Engineer: How does a nanobody grip a site where small and hydrophobic helix residues lie among histidines and charges of both signs? The target is a stress-response A/B barrel domain-containing protein from Mycenaceae.

Target sequence: MTAGRARAIAVFKTRTQLSPDDVRASLNHMIEAVKGLPIIQENFLKYEVSIKSERPSGTLASELGLQETEFSAMVLMEAESQDKIHKTLTDPGYRKLLAGALEHFTEREHFHFFPAEVTTVIDK

Starting nanobody: QLQLVESGGGLVQAGGSMRLSCAASRNIDDFALGWHRQAPGKQRELVAKIWDVFTLYADSVKGRFTISRDNTKNTVYLQMNSLKVEDTAVYYCAAADLTDLPRYWGQGTQVTVSS

Here is the predicted structure of the unmutated complex.
């Protein structure tokens, strides 16, 4: 039995009323709350939060002829199966935490979510 | 269902202070709470929100207004300092059920800031 790799990815634009420091402080608190949920510990292999870099490093996007994204945060979730992701995300404890986080961080129309398949290209 | 009743509004001179209260009909532990306002001829706008330990303020009120809650009294507050004429509006208490139910609104309380 080989462990599967299923992902879900959320990307969102943080509210303009929150400074970057506000976002980081609030996310640190949110991360501790997520870690405290038994369903997360049971089902997830990874729960990662990425914040858009504050540096004007849009230099790389410019160098590549690309636009900077409007999204300012990403959550990467990984489990052995999509079923485990679904069970976790529909857990009442997680749903309540997510609803509160959405009220604080973003507007629902600025929150995008998709399940993902993983193909490992380089594994060092 | 949740009922919300605002109090504490009225007339105040510019530069003054006022505290609004919002009493909830039951326990508010599982709610995100907030204040919105609507001035004559304008759309209702967010003033402040509180969820758990987090607060959020409209830019126009940052540093002057403070939202707080007392879950043991099922009450949310808005302390308004350094009031300006442009703060004149009907202020509404709002609650969002974190278990995915609709939002609840109070009837509103009038705040009038005179110059």
């Amino acid at each position: 039995m080989t462990a599967g790799r299923a992902r879900a990815i959320a990307v969102f634009k943080t509210r303009t009323q929150l400074s970057p420091d506000d976002v980081r402080a609030s996310l640190n608190h949110m991360i501790e709350a997520v870690k405290g949920l038994p369903i997360i510990q049971e089902n997830f292999l990874k729960y990662e939060v990425s914040i858009k870099s504050e540096r004007p490093s849009g230099t790389l996007a410019s160098e590549l002829g690309l636009q900077e994204t409007e999204f300012s945060a990403m959550v990467l979730m990984e489990a052995e199966s999509q079923d485990k992701i679904h069970k976790t995300l529909t857990d009442p404890g997680y749903r309540k935490l997510l609803a509160g986080a959405l009220e604080h961080f973003t507007e629902r129309e600025h929150f995008h979510f998709f399940p993902a398949e993983v193909t490992t290209v380089i594994d060092k | 269902q949740l009922q919300l009743v605002e109090s504490g509004g009225g007339l105040v001179q510019a530069g003054g202070s006022m505290r609004l209260s919002c009493a909830a009909s039951r326990n508010i532990d599982d709610f995100a709470l907030g204040w919105h306002r609507q001035a004559p001829g304008k759309q209702r706008e967010l003033v402040a929100k509180i969820w758990d330990v987090f607060t959020l303020y409209a830019d126009s009120v940052k540093g002057r207004f403070t939202i707080s809650r007392d879950n043991t009294k099922n009450t949310v507050y808005l302390q308004m300092n350094s009031l300006k004429v442009e703060d004149t509006a009907v202020y509404y208490c709002a609650a969002a059920d974190l278990t995915d139910l609709p939002r609840y609104w109070g009837q509103g309380t009038q705040v009038t800031v005179s110059s």

Analyst: All structures and binding effects here come from computation, not measurement. Numbering runs sequentially along each chain, without an antibody scheme.

In the binder's CDR2, Trp51 lies against target Leu97, Gly100, Ala101 and His104, while Val53, Phe54 and Leu56 cover a neighboring helix and loop. Binder Lys49 and Arg103 form salt bridges with target Glu103, and binder Asp30 in CDR1 pairs with target Lys96. Each variant is compared with the working design, the best so far.

Engineer: What does D52E in CDR2 do?

Analyst: Predicted binding is much weaker. Binder Asp52 has no consistent target contact in the starting design, yet with glutamate the nanobody cannot be placed reliably. The charge is the same, so the extra methylene may disturb the loop, but the contacts don't explain it.

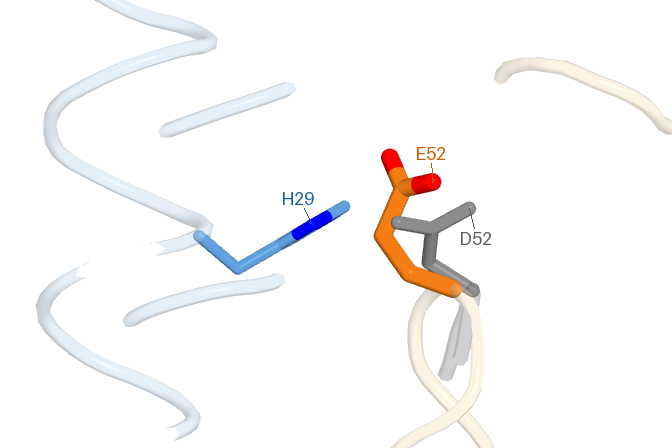
D52E beside target His29, with the old side chain gray, the new one orange and target residues blue. Here and below, any dashes link polar atoms that lie close in one sampled model; the discussion ignores those that don't recur across predictions.

Engineer: And F54L, in the same loop?

Analyst: Predicted binding is much stronger, and this becomes the working design. Leucine meets the same target residues as phenylalanine: Ser26, His29 and His104. A smaller, branched hydrophobic group probably fits between them more comfortably than a flat ring.

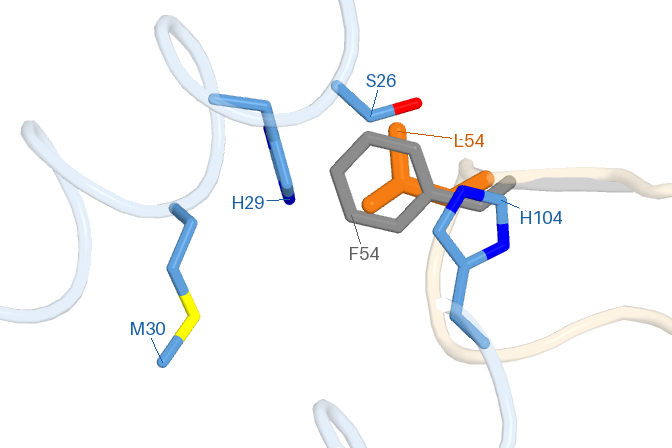
F54L with target Ser26, His29, Met30 and His104.

Engineer: What about T99M in CDR3?

Analyst: It is expected to hurt badly. Binder Thr99 grazes target Lys96, whereas methionine brushes target Ala99. Binder Asp30 also loses its packing against target Lys96, and binder Trp51 leaves target Ala101, which suggests that the long side chain shifts the wider interface.

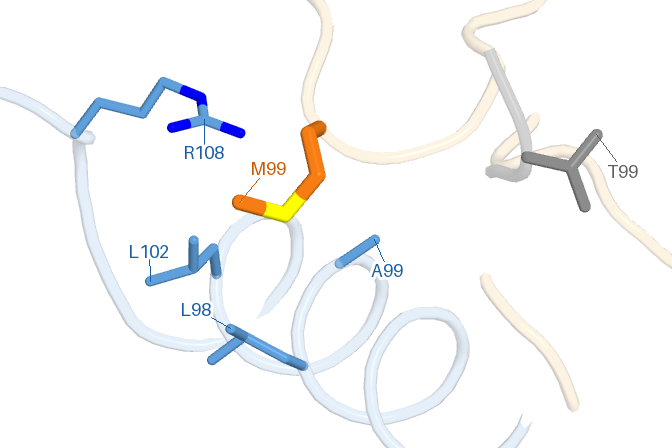
T99M with target Leu98, Ala99, Leu102 and Arg108, the old binder superimposed on the new pose.

Engineer: How does an aromatic ring fare there, with T99Y?

Analyst: Predicted binding is reduced. Tyrosine rests against target Lys96 more fully than threonine does, but binder Asp30 stops packing against that lysine. The new contact may come at the expense of a more useful one.

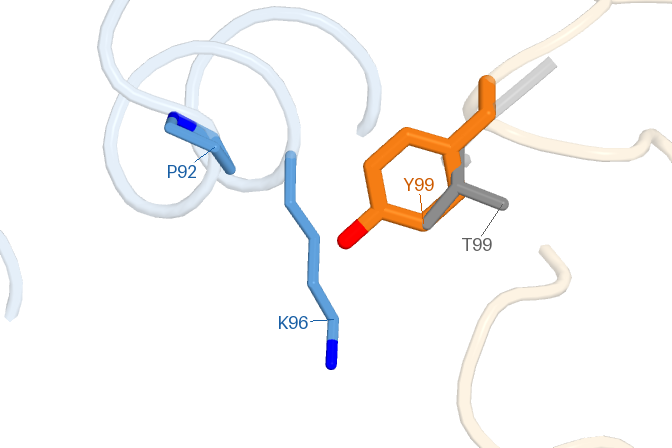
T99Y near target Pro92 and Lys96.

Engineer: Back in CDR2, what happens with L54S?

Analyst: That is computed to be strongly unfavorable. Leucine's fit against target Ser26, His29 and His104 gives way to an uncertain binding arrangement. Serine is probably too small and polar to fill that space.

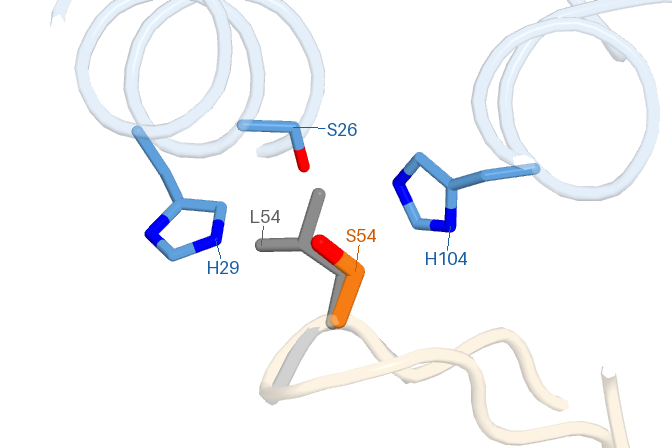
L54S with target Ser26, His29 and His104, the variant superimposed on the earlier design's pose.

Engineer: And L56Q, further along CDR2?

Analyst: Predicted binding is sharply reduced. Binder Leu56 lies against the target loop residues Arg15, Gln17 and Leu18, and with glutamine no dependable complex emerges. Even arginine and glutamine have hydrocarbon stems, so this patch may suit a nonpolar partner better than an amide.

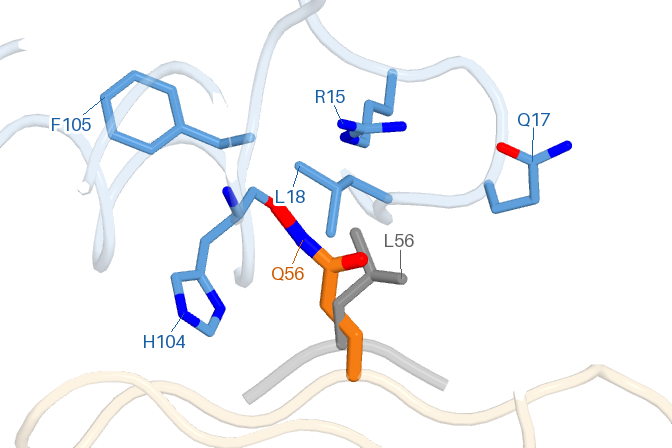
L56Q among target Arg15, Gln17, Leu18, His104 and Phe105.

Engineer: What does T55D do next door?

Analyst: It leaves predicted binding essentially unchanged, so Thr55 stays. Threonine skims target Leu18 and His104, and aspartate only His104. Binder Leu56 gains contact with target His104, while binder Trp51 loses a contact it has in the working design, with target Met30. These shifts may offset each other.

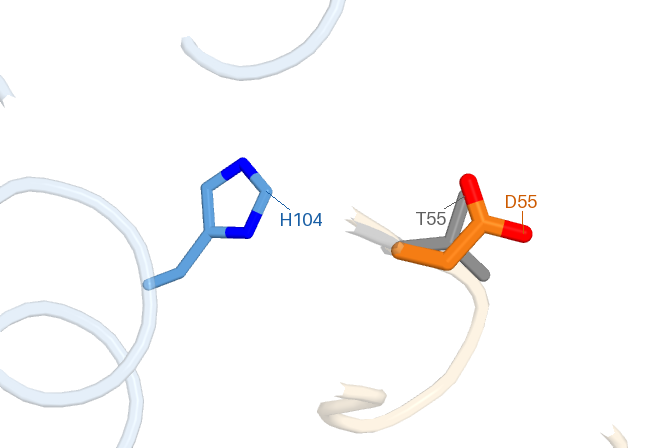
T55D beside target His104.

Engineer: How about L54M?

Analyst: Predicted binding is weaker. Methionine reaches target Ser26, His29 and His104 just as leucine does, so the contacts don't separate them. Taken with phenylalanine and serine, it suggests a preference for a compact, branched hydrophobic group, with methionine perhaps paying for its flexibility.

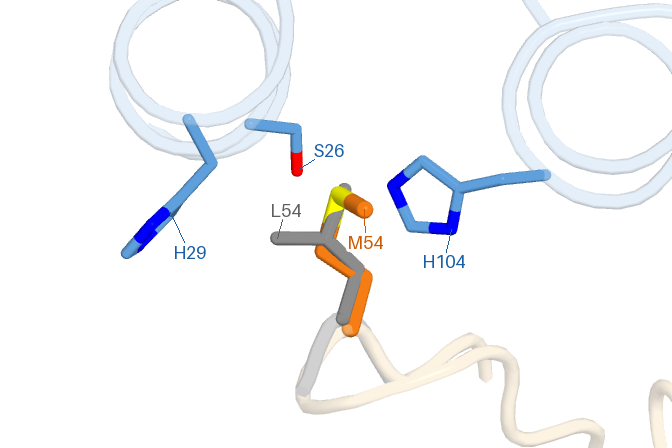
L54M with target Ser26, His29 and His104.

Engineer: What comes of D52S?

Analyst: It is expected to hurt considerably. In the current working design, binder Asp52 hydrogen-bonds to target His29, which serine hardly reaches. Binder Leu54 gains contact with target Met30 and binder Leu101 with target Arg108, but binder Trp51 loses target Ala101. Since glutamate also fares poorly, both the length and the carboxylate of aspartate may matter.

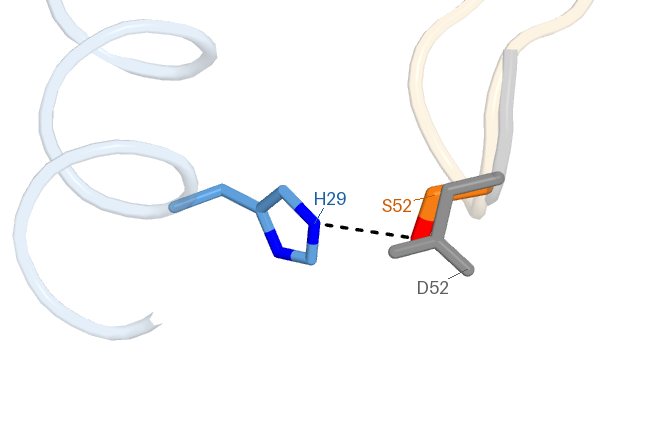
D52S beside target His29.

Engineer: And T99Q in CDR3?

Analyst: The edit is computed to be unfavorable. Glutamine, like threonine, only grazes target Lys96. Binder Lys49 adds packing against target Glu103, and binder Leu98 against target Lys96, so the contacts don't account for the decline. Like methionine and tyrosine, glutamine lacks threonine's branch at the beta carbon, which may help shape the loop.

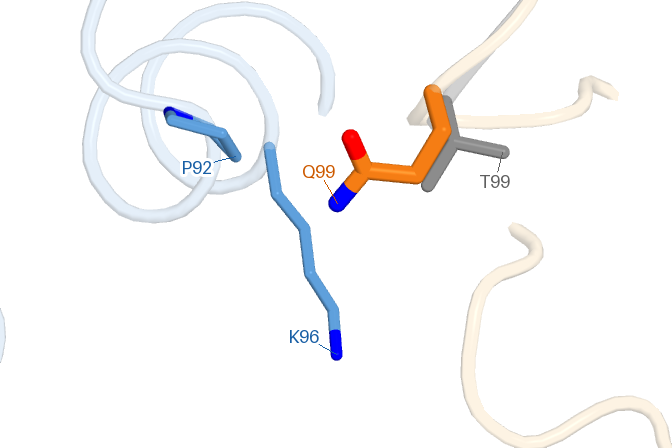
T99Q near target Pro92 and Lys96.

Engineer: What about L98D, just before it?

Analyst: Predicted binding is far weaker. Binder Leu98 covers target Ala99 and Gly100, and the aspartate variant has no well-defined placement. Those small helix residues offer little to compensate a charge stripped of water, and nearby target Glu103 may repel it.

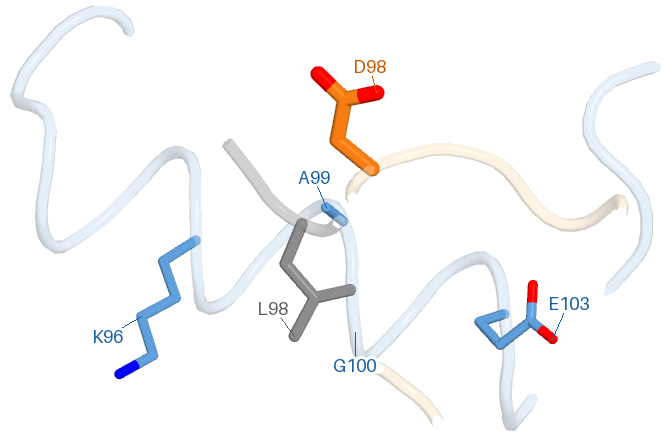
L98D with target Lys96, Ala99, Gly100 and Glu103.

Engineer: How does A96K, also in CDR3, turn out?

Analyst: Predicted binding is improved, and the edit joins F54L in the working design. The binder's new Lys96 rests against target Glu103, as alanine does. A longer, positive side chain plausibly complements that acid, although no salt bridge between them appears in this variant.

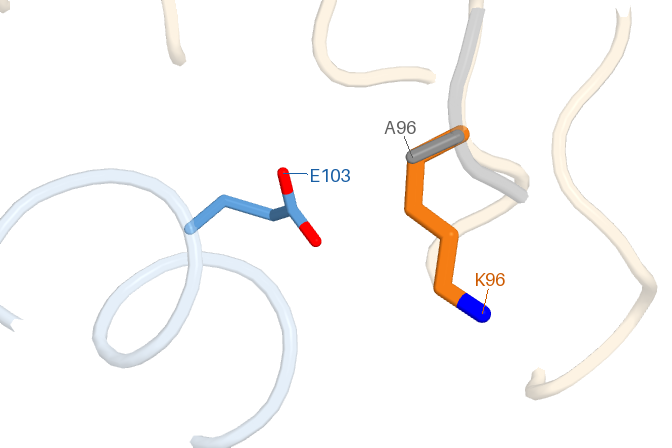
A96K beside target Glu103.

Engineer: What does K49Y do in CDR2?

Analyst: It is expected to hurt. Binder Lys49 sits close to the like charge of target Arg15, but makes a salt bridge with target Glu103 and a hydrogen bond to its backbone. Tyrosine merely leans on Glu103. Binder Ala32 also loses target Glu103, and binder Leu98 loses target Gly100. Lysine's polar bonds seem worth the repulsion.

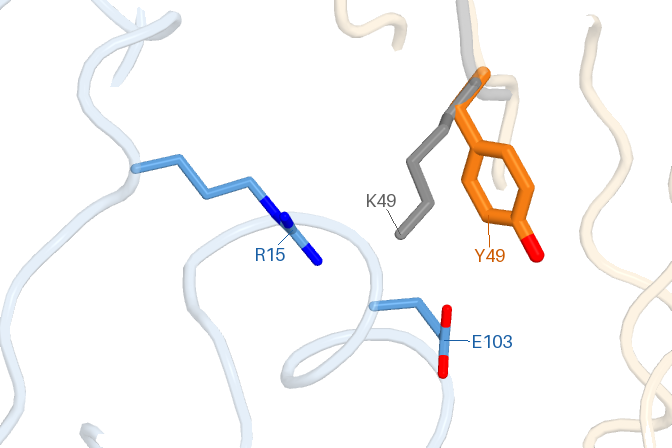
K49Y with target Arg15 and Glu103.

Engineer: And the CDR3 pair T99I/P102Q?

Analyst: Predicted binding is stronger, and both edits enter the working design. Isoleucine lies against target Lys96, as threonine does by this stage. Neither proline nor glutamine at binder position 102 keeps contact with the target. Elsewhere, binder Lys96 gains a salt bridge with target Glu103. The loop may settle differently, but this variant alone cannot assign the credit.

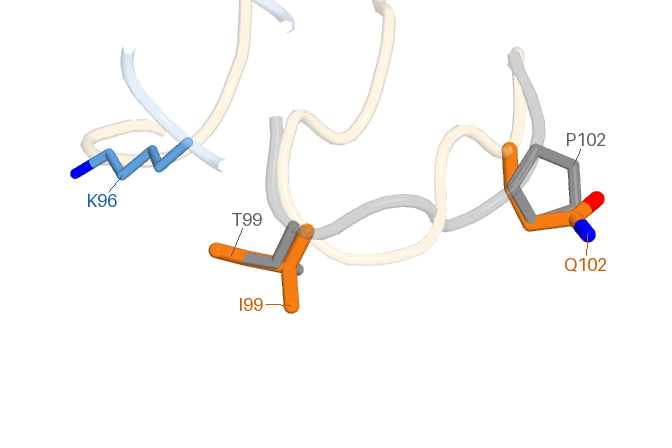
T99I/P102Q with target Lys96.

Engineer: What happens with the reversal I99T, keeping Gln102?

Analyst: Predicted binding is about the same, and the working design keeps Ile99. Threonine touches target Lys96 more lightly than isoleucine, yet either beta-branched residue serves. That points to P102Q as the likelier source of the pair's gain, perhaps because replacing proline frees the backbone.

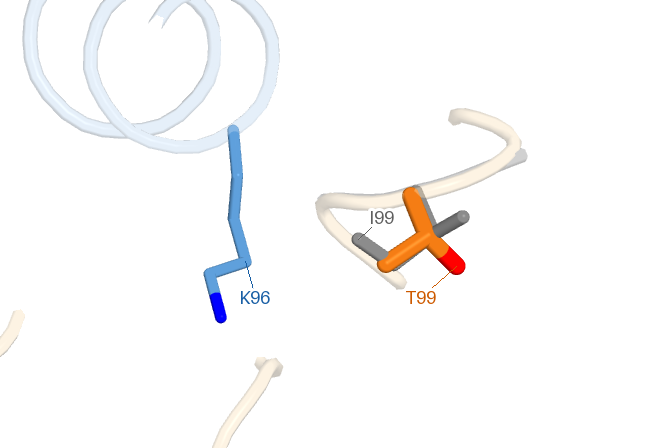
I99T beside target Lys96.

Engineer: How does L56F fare in CDR2?

Analyst: It is computed to be highly unfavorable. Phenylalanine keeps leucine's contacts with target Arg15, Gln17 and Leu18, but binder Trp51 parts from target His104. The bulkier ring may push the neighboring interface out of place, so hydrophobicity alone seems insufficient here.

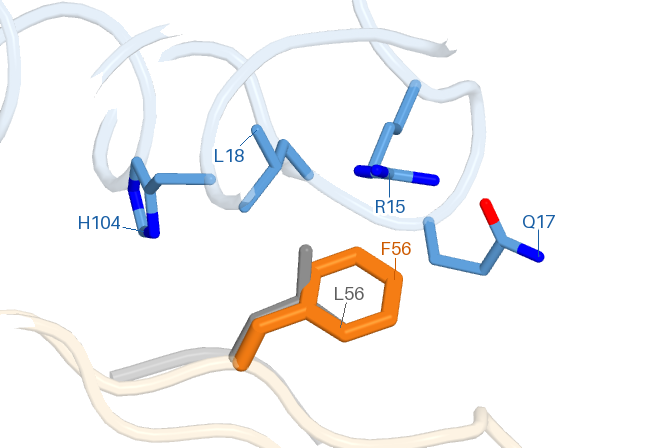
L56F among target Arg15, Gln17, Leu18 and His104.

Engineer: And L56V/R103T, across CDR2 and CDR3?

Analyst: Together they leave predicted binding roughly unchanged, and neither is carried forward. Valine keeps target Arg15 and Gln17 and trades Leu18 for His104. Threonine gives up binder Arg103's salt bridge with target Glu103 and finds no lasting partner, while binder Trp51 loses target Met30. Valine may be an adequate aliphatic substitute, and binder Lys49 and Lys96 may suffice for the glutamate, though opposing effects could also cancel.

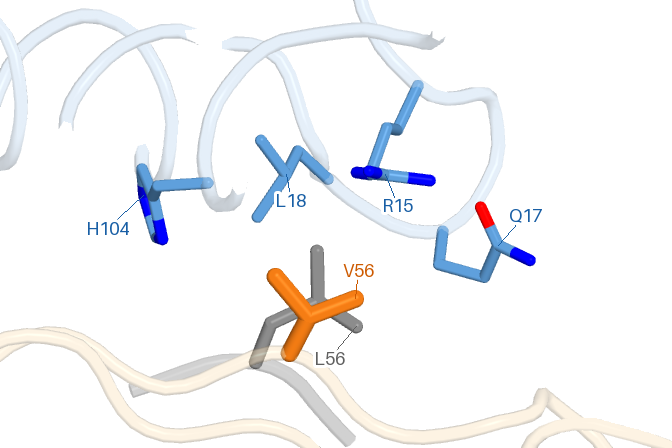
L56V among target Arg15, Gln17, Leu18 and His104.

Engineer: Which design is best overall?

Analyst: The one carrying F54L/A96K/T99I/P102Q. Its predicted binding is much stronger than the starting nanobody's, and its interface is modelled with confidence.

Final sequence: QLQLVESGGGLVQAGGSMRLSCAASRNIDDFALGWHRQAPGKQRELVAKIWDVLTLYADSVKGRFTISRDNTKNTVYLQMNSLKVEDTAVYYCAAKDLIDLQRYWGQGTQVTVSS

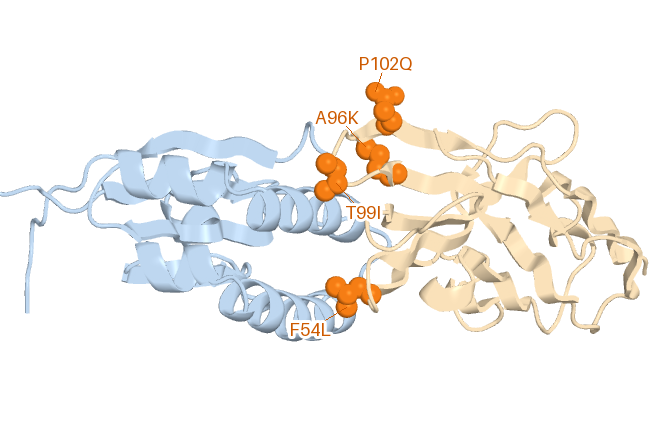
The whole final complex, with the target pale blue, the binder pale orange and side chains that differ from the start as orange spheres.

Engineer: So what does this target want from a binder?

Analyst: The predictions favor a closely fitted hydrophobic center bordered by complementary charges. Binder Trp51 spans target Met30, Leu97, Gly100, Ala101 and His104, although no variant tests replacing it. Around it, they favor leucine at binder position 54 against target Ser26, His29 and His104, a modest aliphatic group at binder position 56 against the target loop, and binder Leu98 over target Ala99 and Gly100. Binder Asp52 supplies a short hydrogen-bonding partner for target His29.

Target Glu103 is best served by positive partners, especially binder Lys49 and Lys96, while binder Arg103 may be dispensable. Binder Asp30 and framework Lys62 form modelled salt bridges with target Lys96 and Asp22 respectively, neither probed by an edit. In CDR3, the predictions favor threonine or isoleucine at 99 and probably glutamine over proline at 102.

On the binder, they disfavor aromatic rings or polar groups at 54 and 56, methionine at 54, glutamate or serine at 52, tyrosine at 49, an acid at 98, and longer side chains without a beta branch at 99.